The nanobody covered a largely helical, acid-rich surface of SlyA, a transcriptional regulator from Bacillota, together with a neighboring loop. Every structure and outcome here came from prediction, and binding was never measured.

Target sequence: MEEKVLIGFLIKQIHIAFETRCHKNLQRYNLTPSQMDVLLYLKKHEEDTLTQRDLETGLTLKNPTVTGLLNRLEEKGFITREQNLNDKRSKFIKMTDKSERVLEDAYLYIQELDAKMLNGISEEEQEQLFKHIYKILDNLK

Starting nanobody: QVQLQESGGGLVQAGGSLRLSCAASGSIRGINNYGWYRQAPGKQREFVAISFKLSTRYAGSVKGRFTISRDNAKNTVYLQMNSLEPEDTAVYYCNVFGEFGLYWGQGTQVTVSA

Structure prediction before any mutation:
Amino acid sequence: MEEKVLIGFLIKQIHIAFETRCHKNLQRYNLTPSQMDVLLYLKKHEEDTLTQRDLETGLTLKNPTVTGLLNRLEEKGFITREQNLNDKRSKFIKMTDKSERVLEDAYLYIQELDAKMLNGISEEEQEQLFKHIYKILDNLK
Amino acid sequence: QVQLQESGGGLVQAGGSLRLSCAASGSIRGINNYGWYRQAPGKQREFVAISFKLSTRYAGSVKGRFTISRDNAKNTVYLQMNSLEPEDTAVYYCNVFGEFGLYWGQGTQVTVSA
């Protein structure tokens, strides 16, 4: 073995290739990656009642950035904002059925892409691969 | 943590039916999608069916023959498998996407003889 590619560069290349496919798929729904991140956060916390402040904190984003994302999502029909009767300075952010259907489609797309990425790697080899990837992640903590 | 327990597998002749069950327990708050996957010997695990909040989806190879359903009161998802074929022979796994990741059961064997 004359040369080794540094593992960090390979991980970056894999990440870029994965994201490129995901971003292209989002174009079908008129969504940007940042807008999708908002929807995924709302889905993760759908049992909670979330405000814009919760999104700013949870996504580690500044108020004007979140405001812009929410405005675009609302214009496109992916969210609604409902008045908080207990605090008129805040509004509750709710996903619409349009968002839910997009997330359901995206879930299946991601599963299919994951299977494509692992094609030609046996189940036993995948277990070892995942074990090593998690060890690498733990080493960086 | 979420624990999943599959049951209902067994040996059946081609053309027969089986009903699989998967009971979820533990930290199941917010779980909205229940899936069934299967793995035949020497093959990769493949998608069979998933119950989403608003829709139900099936792999093309099982559409019309398999039906996914759930009983939320029992935190249980079912897979009704009709018109079984030898190609359906596999270990069947249920999964859920929970608050902290994807959880799998241990699997139940389905064997369809010619």
């Amino acid at each position: 073995m004359e040369e080794k590619v540094l593992i960090g560069f390979l991980i970056k290349q894999i990440h870029i290739a994965f994201e490129t496919r995901c971003h292209k798929n989002l174009q079908r729904y008129n969504l940007t990656p940042s807008q999708m991140d908002v929807l995924l956060y709302l889905k993760k916390h759908e049992e909670d009642t979330l405000t814009q402040r919760d999104l700013e904190t949870g996504l580690t984003l500044k108020n004007p950035t979140v405001t812009g994302l929410l405005n675009r999502l609302e214009e496109k029909g992916f969210i609604t904002r409902e008045q908080n009767l207990n605090d008129k300075r805040s509004k509750f952010i709710k996903m619409t059925d349009k968002s839910e259907r997009v997330l359901e489609d995206a879930y299946l797309y991601i599963q299919e892409l994951d299977a494509k990425m692992l094609n030609g790697i046996s189940e036993e080899e995948q277990e070892q691969l995942f074990k090593h990837i998690y060890k690498i992640l733990d080493n960086l903590k | 943590q979420v624990q999943l327990q599959e049951s209902g597998g067994g040996l059946v002749q081609a053309g027969g039916s089986l009903r699989l069950s998967c009971a979820a327990s533990g930290s199941i708050r917010g779980i909205n999608n229940y899936g069934w996957y299967r793995q035949a010997p020497g093959k990769q695990r493949e998608f069979v069916a998933i119950s989403f909040k608003l829709s139900t989806r099936y792999a093309g190879s099982v559409k019309g023959r398999f039906t996914i359903s759930r009983d939320n009161a029992k935190n249980t998802v079912y897979l009704q498998m009709n018109s079984l074929e030898p190609e359906d022979t596999a270990v069947y796994y249920c999964n859920v996407f929970g608050e902290f990741g994807l959880y799998w059961g241990q699997g139940t064997q389905v064997t369809v003889s010619a």

Residues are numbered sequentially along each chain, without an antibody numbering scheme. At the start, the binder's CDR1 lay against the target's Glu46, Glu47 and Asp48, while CDR2 ran along the helix from Asp97 to Leu108. Phe97 of CDR3 touched the target's Tyr107, and framework Arg45 paired with its Glu123. All replacements were made in the binder.

Trial 1, Gly30→Arg/Asn32→Glu in CDR1, was computed to be favorable. Gly30 had only grazed the target's Glu46 and Glu47, whereas arginine formed a salt bridge with the first and rested against the second. Glu32 traded a hydrogen bond to Glu46 for a salt bridge with the target's Lys43, though it sat near the like charges of Glu46 and Glu100. The binder's Arg29 lost its contacts with Glu47 and Asp48. The new charge pairs probably outweighed these costs, and both replacements were carried forward in the current lead.

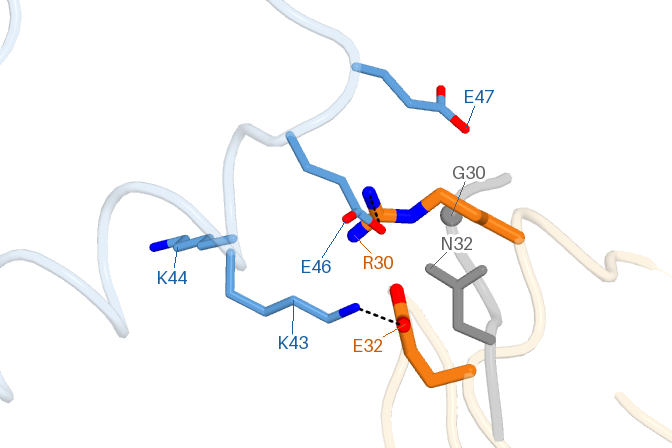
Gly30→Arg/Asn32→Glu beside the target's Lys43, Lys44, Glu46 and Glu47, with old side chains gray, new ones orange and target residues blue. Dashes in these pictures mark polar contacts in a single prediction; the discussion ignores those that don't recur across predictions.

In trial 2, Lys53→Arg/Leu102→Phe was predicted to diminish binding sharply. In CDR2, Arg53 kept the salt bridge to the target's Glu46 and added one to Glu100, but lost the backbone hydrogen bond to Glu104. In CDR3, Phe102 packed against the target's Tyr107, which leucine had hardly reached. These mostly attractive contacts did not explain so large a drop.

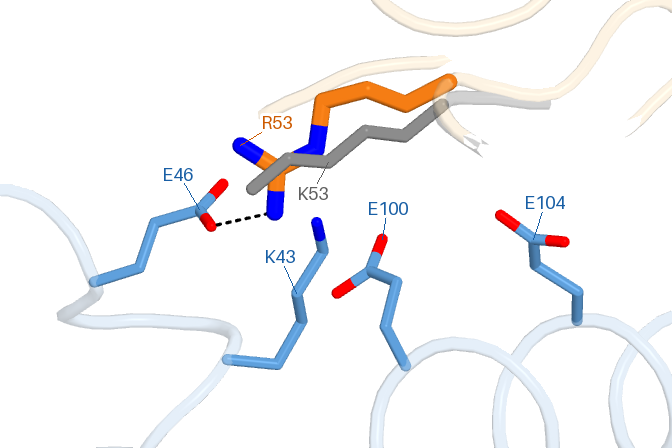
Lys53→Arg with the target's Lys43, Glu46, Glu100 and Glu104.

Arg30→Lys/Phe52→Tyr, trial 3, was computed to be highly unfavorable. No reliable complex emerged, so the new contacts were unknown. Lysine kept the charge but lacked arginine's broad guanidinium group. Tyrosine added a hydroxyl to a CDR2 ring that had nestled against the target's Glu104, Tyr107 and Leu108, perhaps with no room to spare.

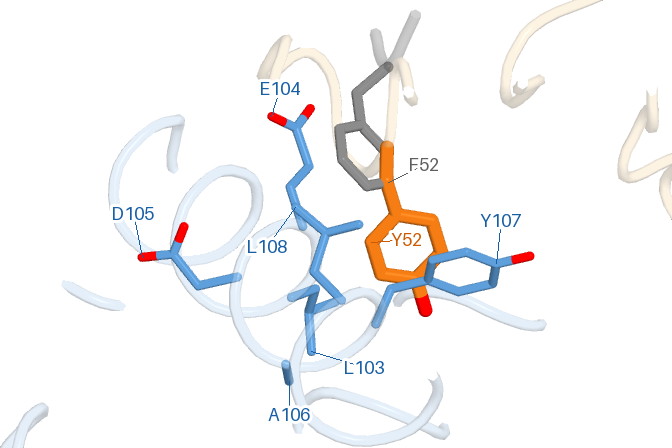
Phe52→Tyr laid onto the earlier design's pose, with target residues Leu103 through Leu108.

Trial 4 combined Arg30→Lys/Ser55→Leu and was predicted to be very harmful. The binder could not be placed with confidence. Ser55 in CDR2 had hydrogen-bonded to the target's Glu104 through both backbone and side chain, and leucine had no hydroxyl to offer. Lys30 also appeared in trial 3, but neither trial tested it alone.

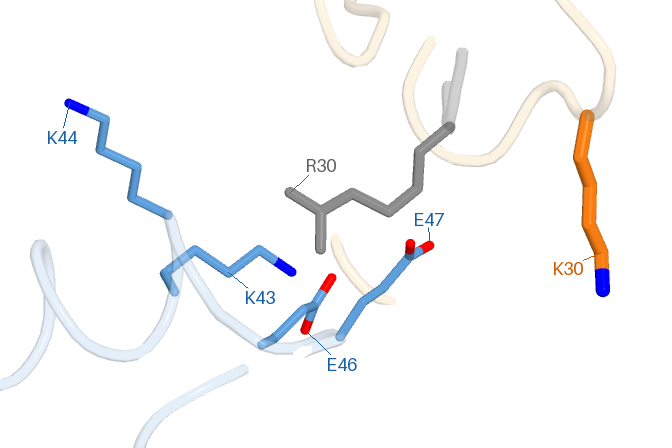
Arg30→Lys laid onto the earlier design's pose, near the target's Lys43, Lys44, Glu46 and Glu47.

For trial 5, Arg30→His/Ser55→Ile, the computed effect was strongly unfavorable. The binding position was again uncertain. Histidine, shorter and mostly neutral, would be a weak partner for the target's Glu46, while isoleucine would put a branched hydrocarbon beside the carboxylate of Glu104.

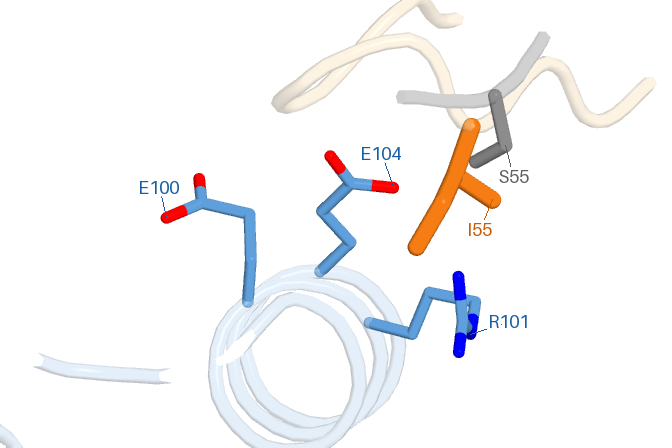
Ser55→Ile laid onto the earlier design's pose, with the target's Glu100, Arg101 and Glu104.

Leu54→Ser/Leu102→Ile was predicted to diminish binding in trial 6. Leu54 in CDR2 had lain across the target's Asp97, Glu100 and Arg101, with its backbone bonded to Glu104, but serine made no lasting contact. The binder shifted, bringing Ile102 against the target's Gln111 and Asp114 and drawing Phe52 off Leu108. The gains in CDR3 apparently did not repay the losses in CDR2.

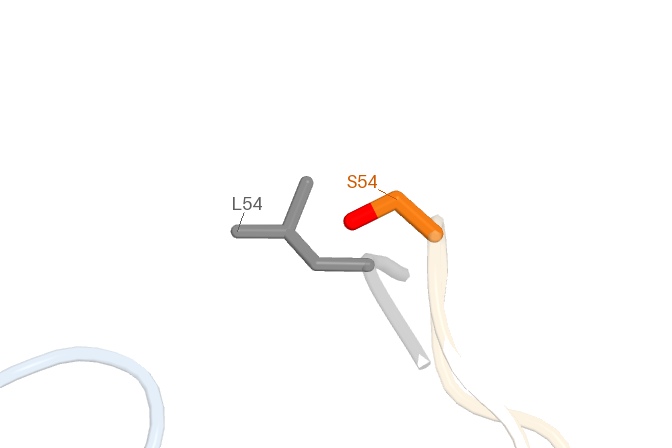
Leu54→Ser, with the old binder laid onto the new pose and no target residue close enough to draw.

Trial 7, Asn33→Ser/Arg57→Lys, was predicted to be harmless, though no real improvement. Position 33 in CDR1 left the target's Tyr107 and only brushed Gln111. Lys57 in CDR2 preserved arginine's salt bridge to the target's Asp105 and its packing against Leu108, suggesting that either positive side chain could serve. As the pose shifted, the framework gained contacts with the target's Glu112 and Lys53 lost its bridge to Glu46. The current lead was retained.

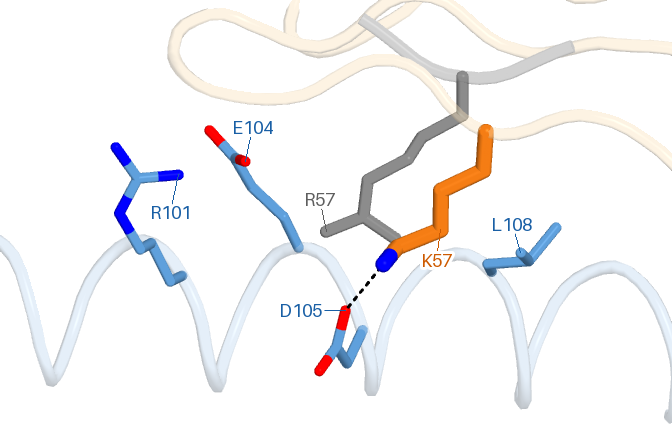
Arg57→Lys with the target's Arg101, Glu104, Asp105 and Leu108.

With Asn33→Ala/Leu54→Phe, trial 8 was computed to be markedly unfavorable. Alanine gave up the contact with the target's Tyr107. Phe54 kept the backbone bond to Glu104 and still touched Glu100, but no longer Asp97 or Arg101. The binder's adjacent Lys53 also lost its hold on Glu100 and Glu104, so the larger ring may have unsettled the loop.

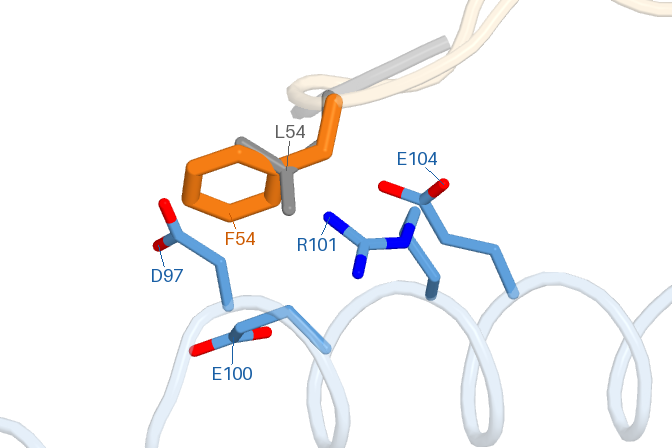
Leu54→Phe with the target's Asp97, Glu100, Arg101 and Glu104.

A large loss of binding was predicted for trial 9, Phe52→Leu/Leu54→Lys. The model found no dependable arrangement of the two proteins. Leucine removed the flat ring that had met the target's Tyr107 and Leu108. Lysine might have seemed suited to the target's Asp97 and Glu100, but it also brought a positive charge toward Arg101 and replaced a branched packing surface.

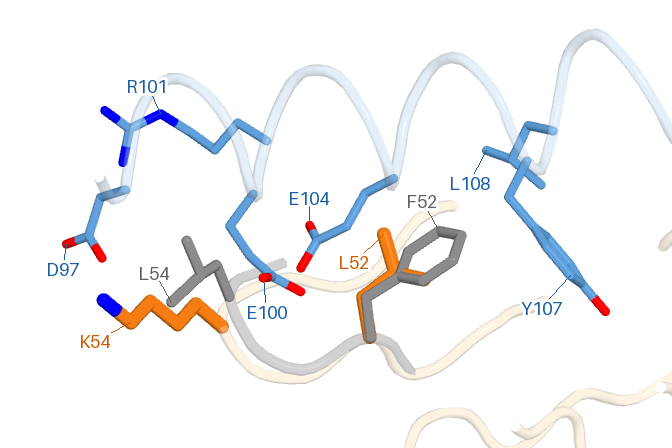
Phe52→Leu/Leu54→Lys laid onto the earlier design's pose, with the target's Asp97, Glu100, Arg101, Glu104, Tyr107 and Leu108.

Trial 10 introduced Glu32→Asn/Arg57→Phe, which was predicted to be severely harmful. No trustworthy pose was obtained. The replacements removed the charges behind two salt bridges, to the target's Lys43 and Asp105. The starting design had docked with Asn32, which cast some suspicion on Phe57 without isolating it.

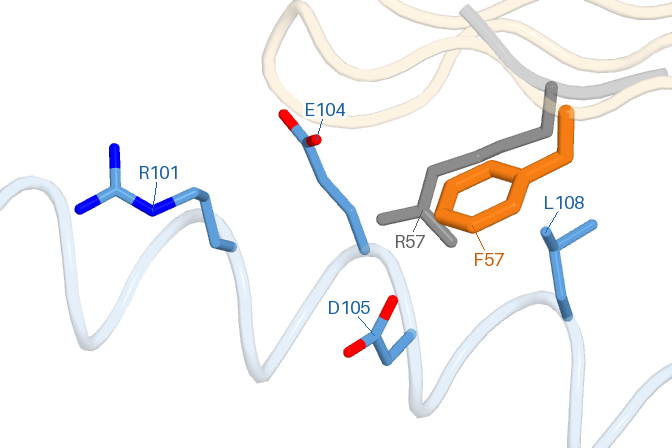
Arg57→Phe laid onto the earlier design's pose, with the target's Arg101, Glu104, Asp105 and Leu108.

Arg30→Met/Phe52→Ser, in trial 11, was computed to be very unfavorable. Here too the complex was poorly defined. Methionine offered length but no charge for the target's Glu46, and serine was probably too small to span the surface from Glu104 to Leu108 that phenylalanine had covered.

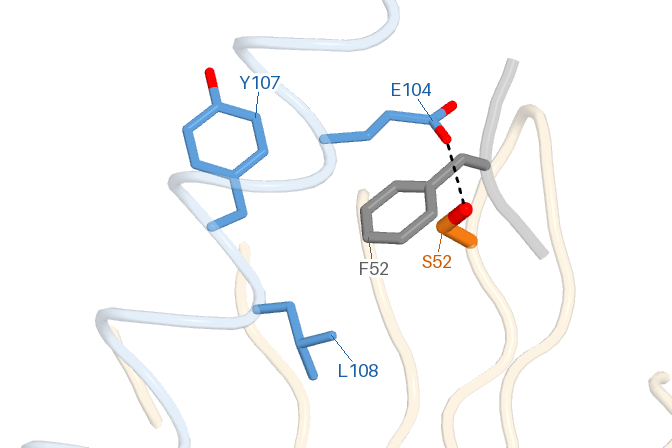
Phe52→Ser with the target's Glu104, Tyr107 and Leu108.

In trial 12, Arg30→Tyr/Asn33→Val was predicted to diminish binding greatly. Val33 still packed against the target's Tyr107, as asparagine had, but Tyr30 found no stable partner in place of Glu46 and Glu47. The binder's Lys53 also slipped from Glu100 and Glu104. The missing charge at position 30 seemed the likelier cause.

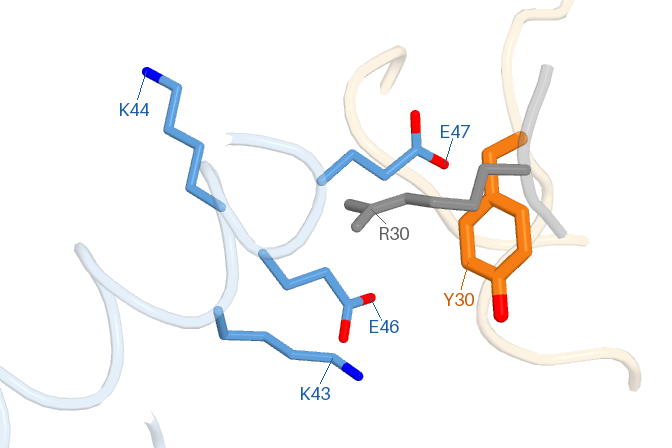
Arg30→Tyr near the target's Lys43, Lys44, Glu46 and Glu47.

Trial 13, Asn33→Ser/Gly101→Arg, was predicted to boost binding. Ser33 left the target's Tyr107 and hydrogen-bonded to Gln111. The binder shifted so that its Glu32 and Phe100 met Tyr107 and its Phe97 reached Gln111, while Phe47 and Arg57 came off Leu108 and Ile50 off Tyr107. The binder's new Arg101, in CDR3, made no steady contact, like the glycine before it. It may have acted through loop shape or overall charge, since Ser33 had brought no gain alongside Lys57 in trial 7. Both replacements entered the current lead.

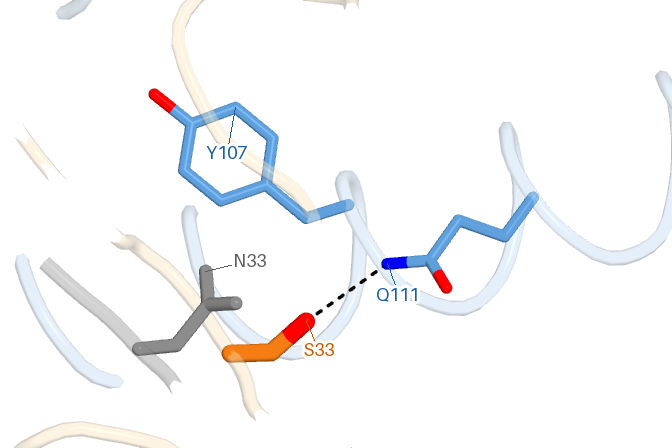
Asn33→Ser with the target's Tyr107 and Gln111.

The CDR3 pair Phe97→Tyr/Phe100→Leu was computed to be strongly unfavorable in trial 14. Tyr97 stayed on the target's Tyr107 but lost Gln111, and Leu100 failed to keep phenylalanine's contact with Tyr107. The binder's Arg57 regained Leu108, which apparently could not offset the thinner aromatic packing.

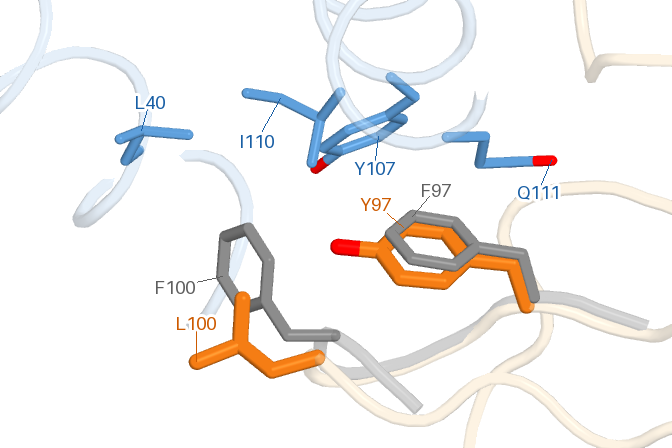
Phe97→Tyr/Phe100→Leu with the target's Leu40, Tyr107, Ile110 and Gln111.

For trial 15, Arg30→Asp/Asn95→Asp, the prediction was of a very harmful change. In the current lead, Arg30 bridged to both Glu46 and Glu47 of the target and hydrogen-bonded to the backbone of Lys44. Aspartate set a negative charge beside those glutamates, probably repelling them. Asp95 in CDR3 remained at the fringe of the interface. The binder's Tyr37, Ile50 and Arg57 gained contacts, but Glu32, Ser33 and Lys53 lost theirs with Tyr107, Gln111 and Glu100, respectively.

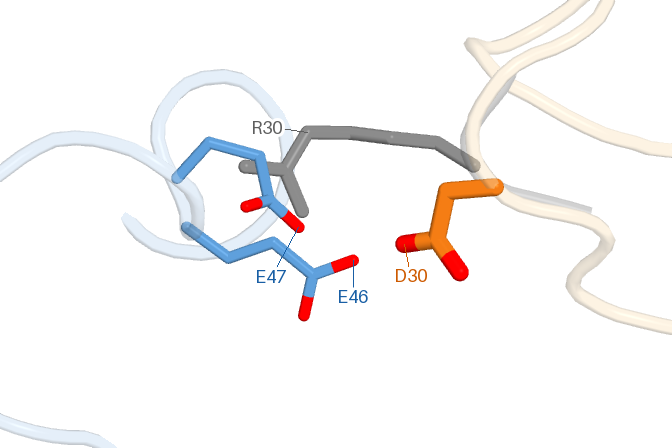
Arg30→Asp near the target's Glu46 and Glu47, with the old binder laid onto the new pose.

Leu54→Ile/Arg57→Leu, trial 16, was computed to be unfavorable. Isoleucine kept most of leucine's contacts but fell short of the target's Asp97. Leu57 could not form the salt bridge to Asp105 and only skimmed Leu108. Either loss could have contributed.

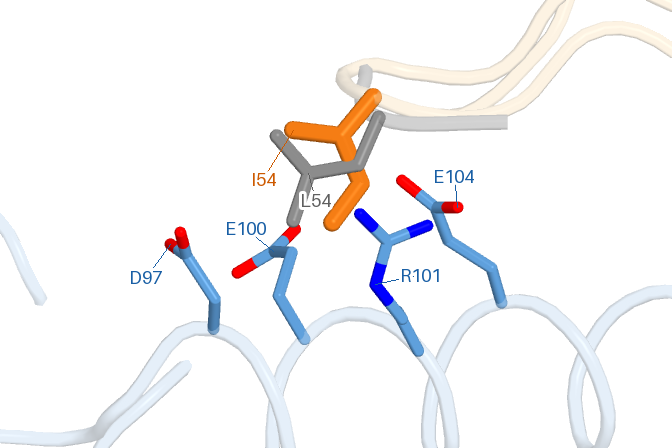
Leu54→Ile with the target's Asp97, Glu100, Arg101 and Glu104.

Trial 17 paired Arg30→Asn/Phe97→Tyr and was predicted to diminish binding steeply. Short, neutral Asn30 scarcely reached the target's Glu46, and Tyr97 again held Tyr107 without Gln111. As in trial 15, the binder's Tyr37 and Ile50 gained contacts while Glu32, Ser33 and Lys53 lost some, suggesting that Arg30 helped seat the wider interface.

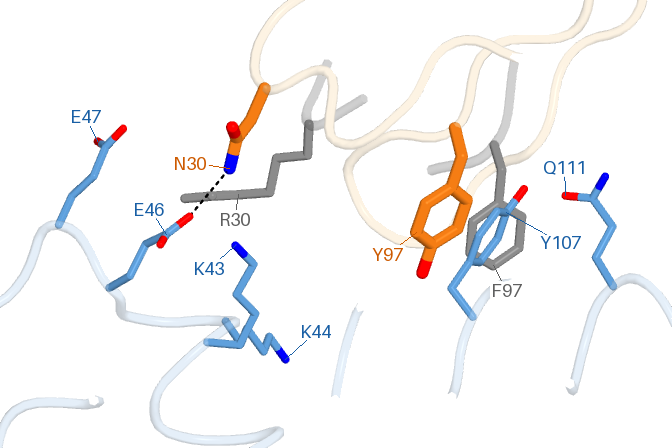
Arg30→Asn/Phe97→Tyr with the target's Lys43, Lys44, Glu46, Glu47, Tyr107 and Gln111.

The best design overall came from trial 13 and carried Gly30→Arg/Asn32→Glu/Asn33→Ser/Gly101→Arg. Its interface was modelled with confidence, and it was computed to be far more favorable than the start.

Final nanobody: QVQLQESGGGLVQAGGSLRLSCAASGSIRRIESYGWYRQAPGKQREFVAISFKLSTRYAGSVKGRFTISRDNAKNTVYLQMNSLEPEDTAVYYCNVFGEFRLYWGQGTQVTVSA

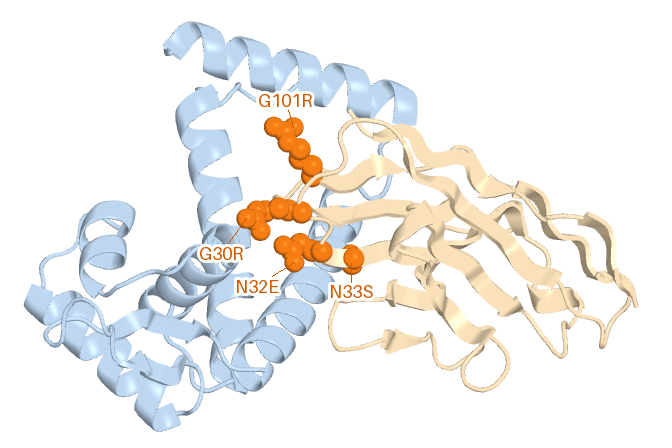
The whole final complex, with the target pale blue, the binder pale orange and side chains that differ from the start as orange spheres.

Because replacements always came in pairs, the preferences at single positions remained inferences. The predictions favored complementary charges on the binder: arginine at 30 for the target's Glu46 and Glu47, glutamate at 32 for Lys43, lysine at 53 for Glu46, and arginine or perhaps lysine at 57 for Asp105. Framework Gln44 and Arg45, never varied, held the target's Asn119 and Glu123.

Along the target's helix, the predictions favored binder phenylalanines at 52, 97 and 100 around Tyr107, leucine at 54 across Asp97, Glu100 and Arg101, and small hydroxyl-bearing serines at 55 and 33 for Glu104 and Gln111. The binder's Arg101 accompanied Ser33 without any clear contact of its own. The changes to avoid, on these predictions, were any substitute tried for Arg30, including lysine; hydrophobic side chains at 55 or 57; and changes of size or shape at 52, 54, 97 and 100, even one added hydroxyl at 52 or 97.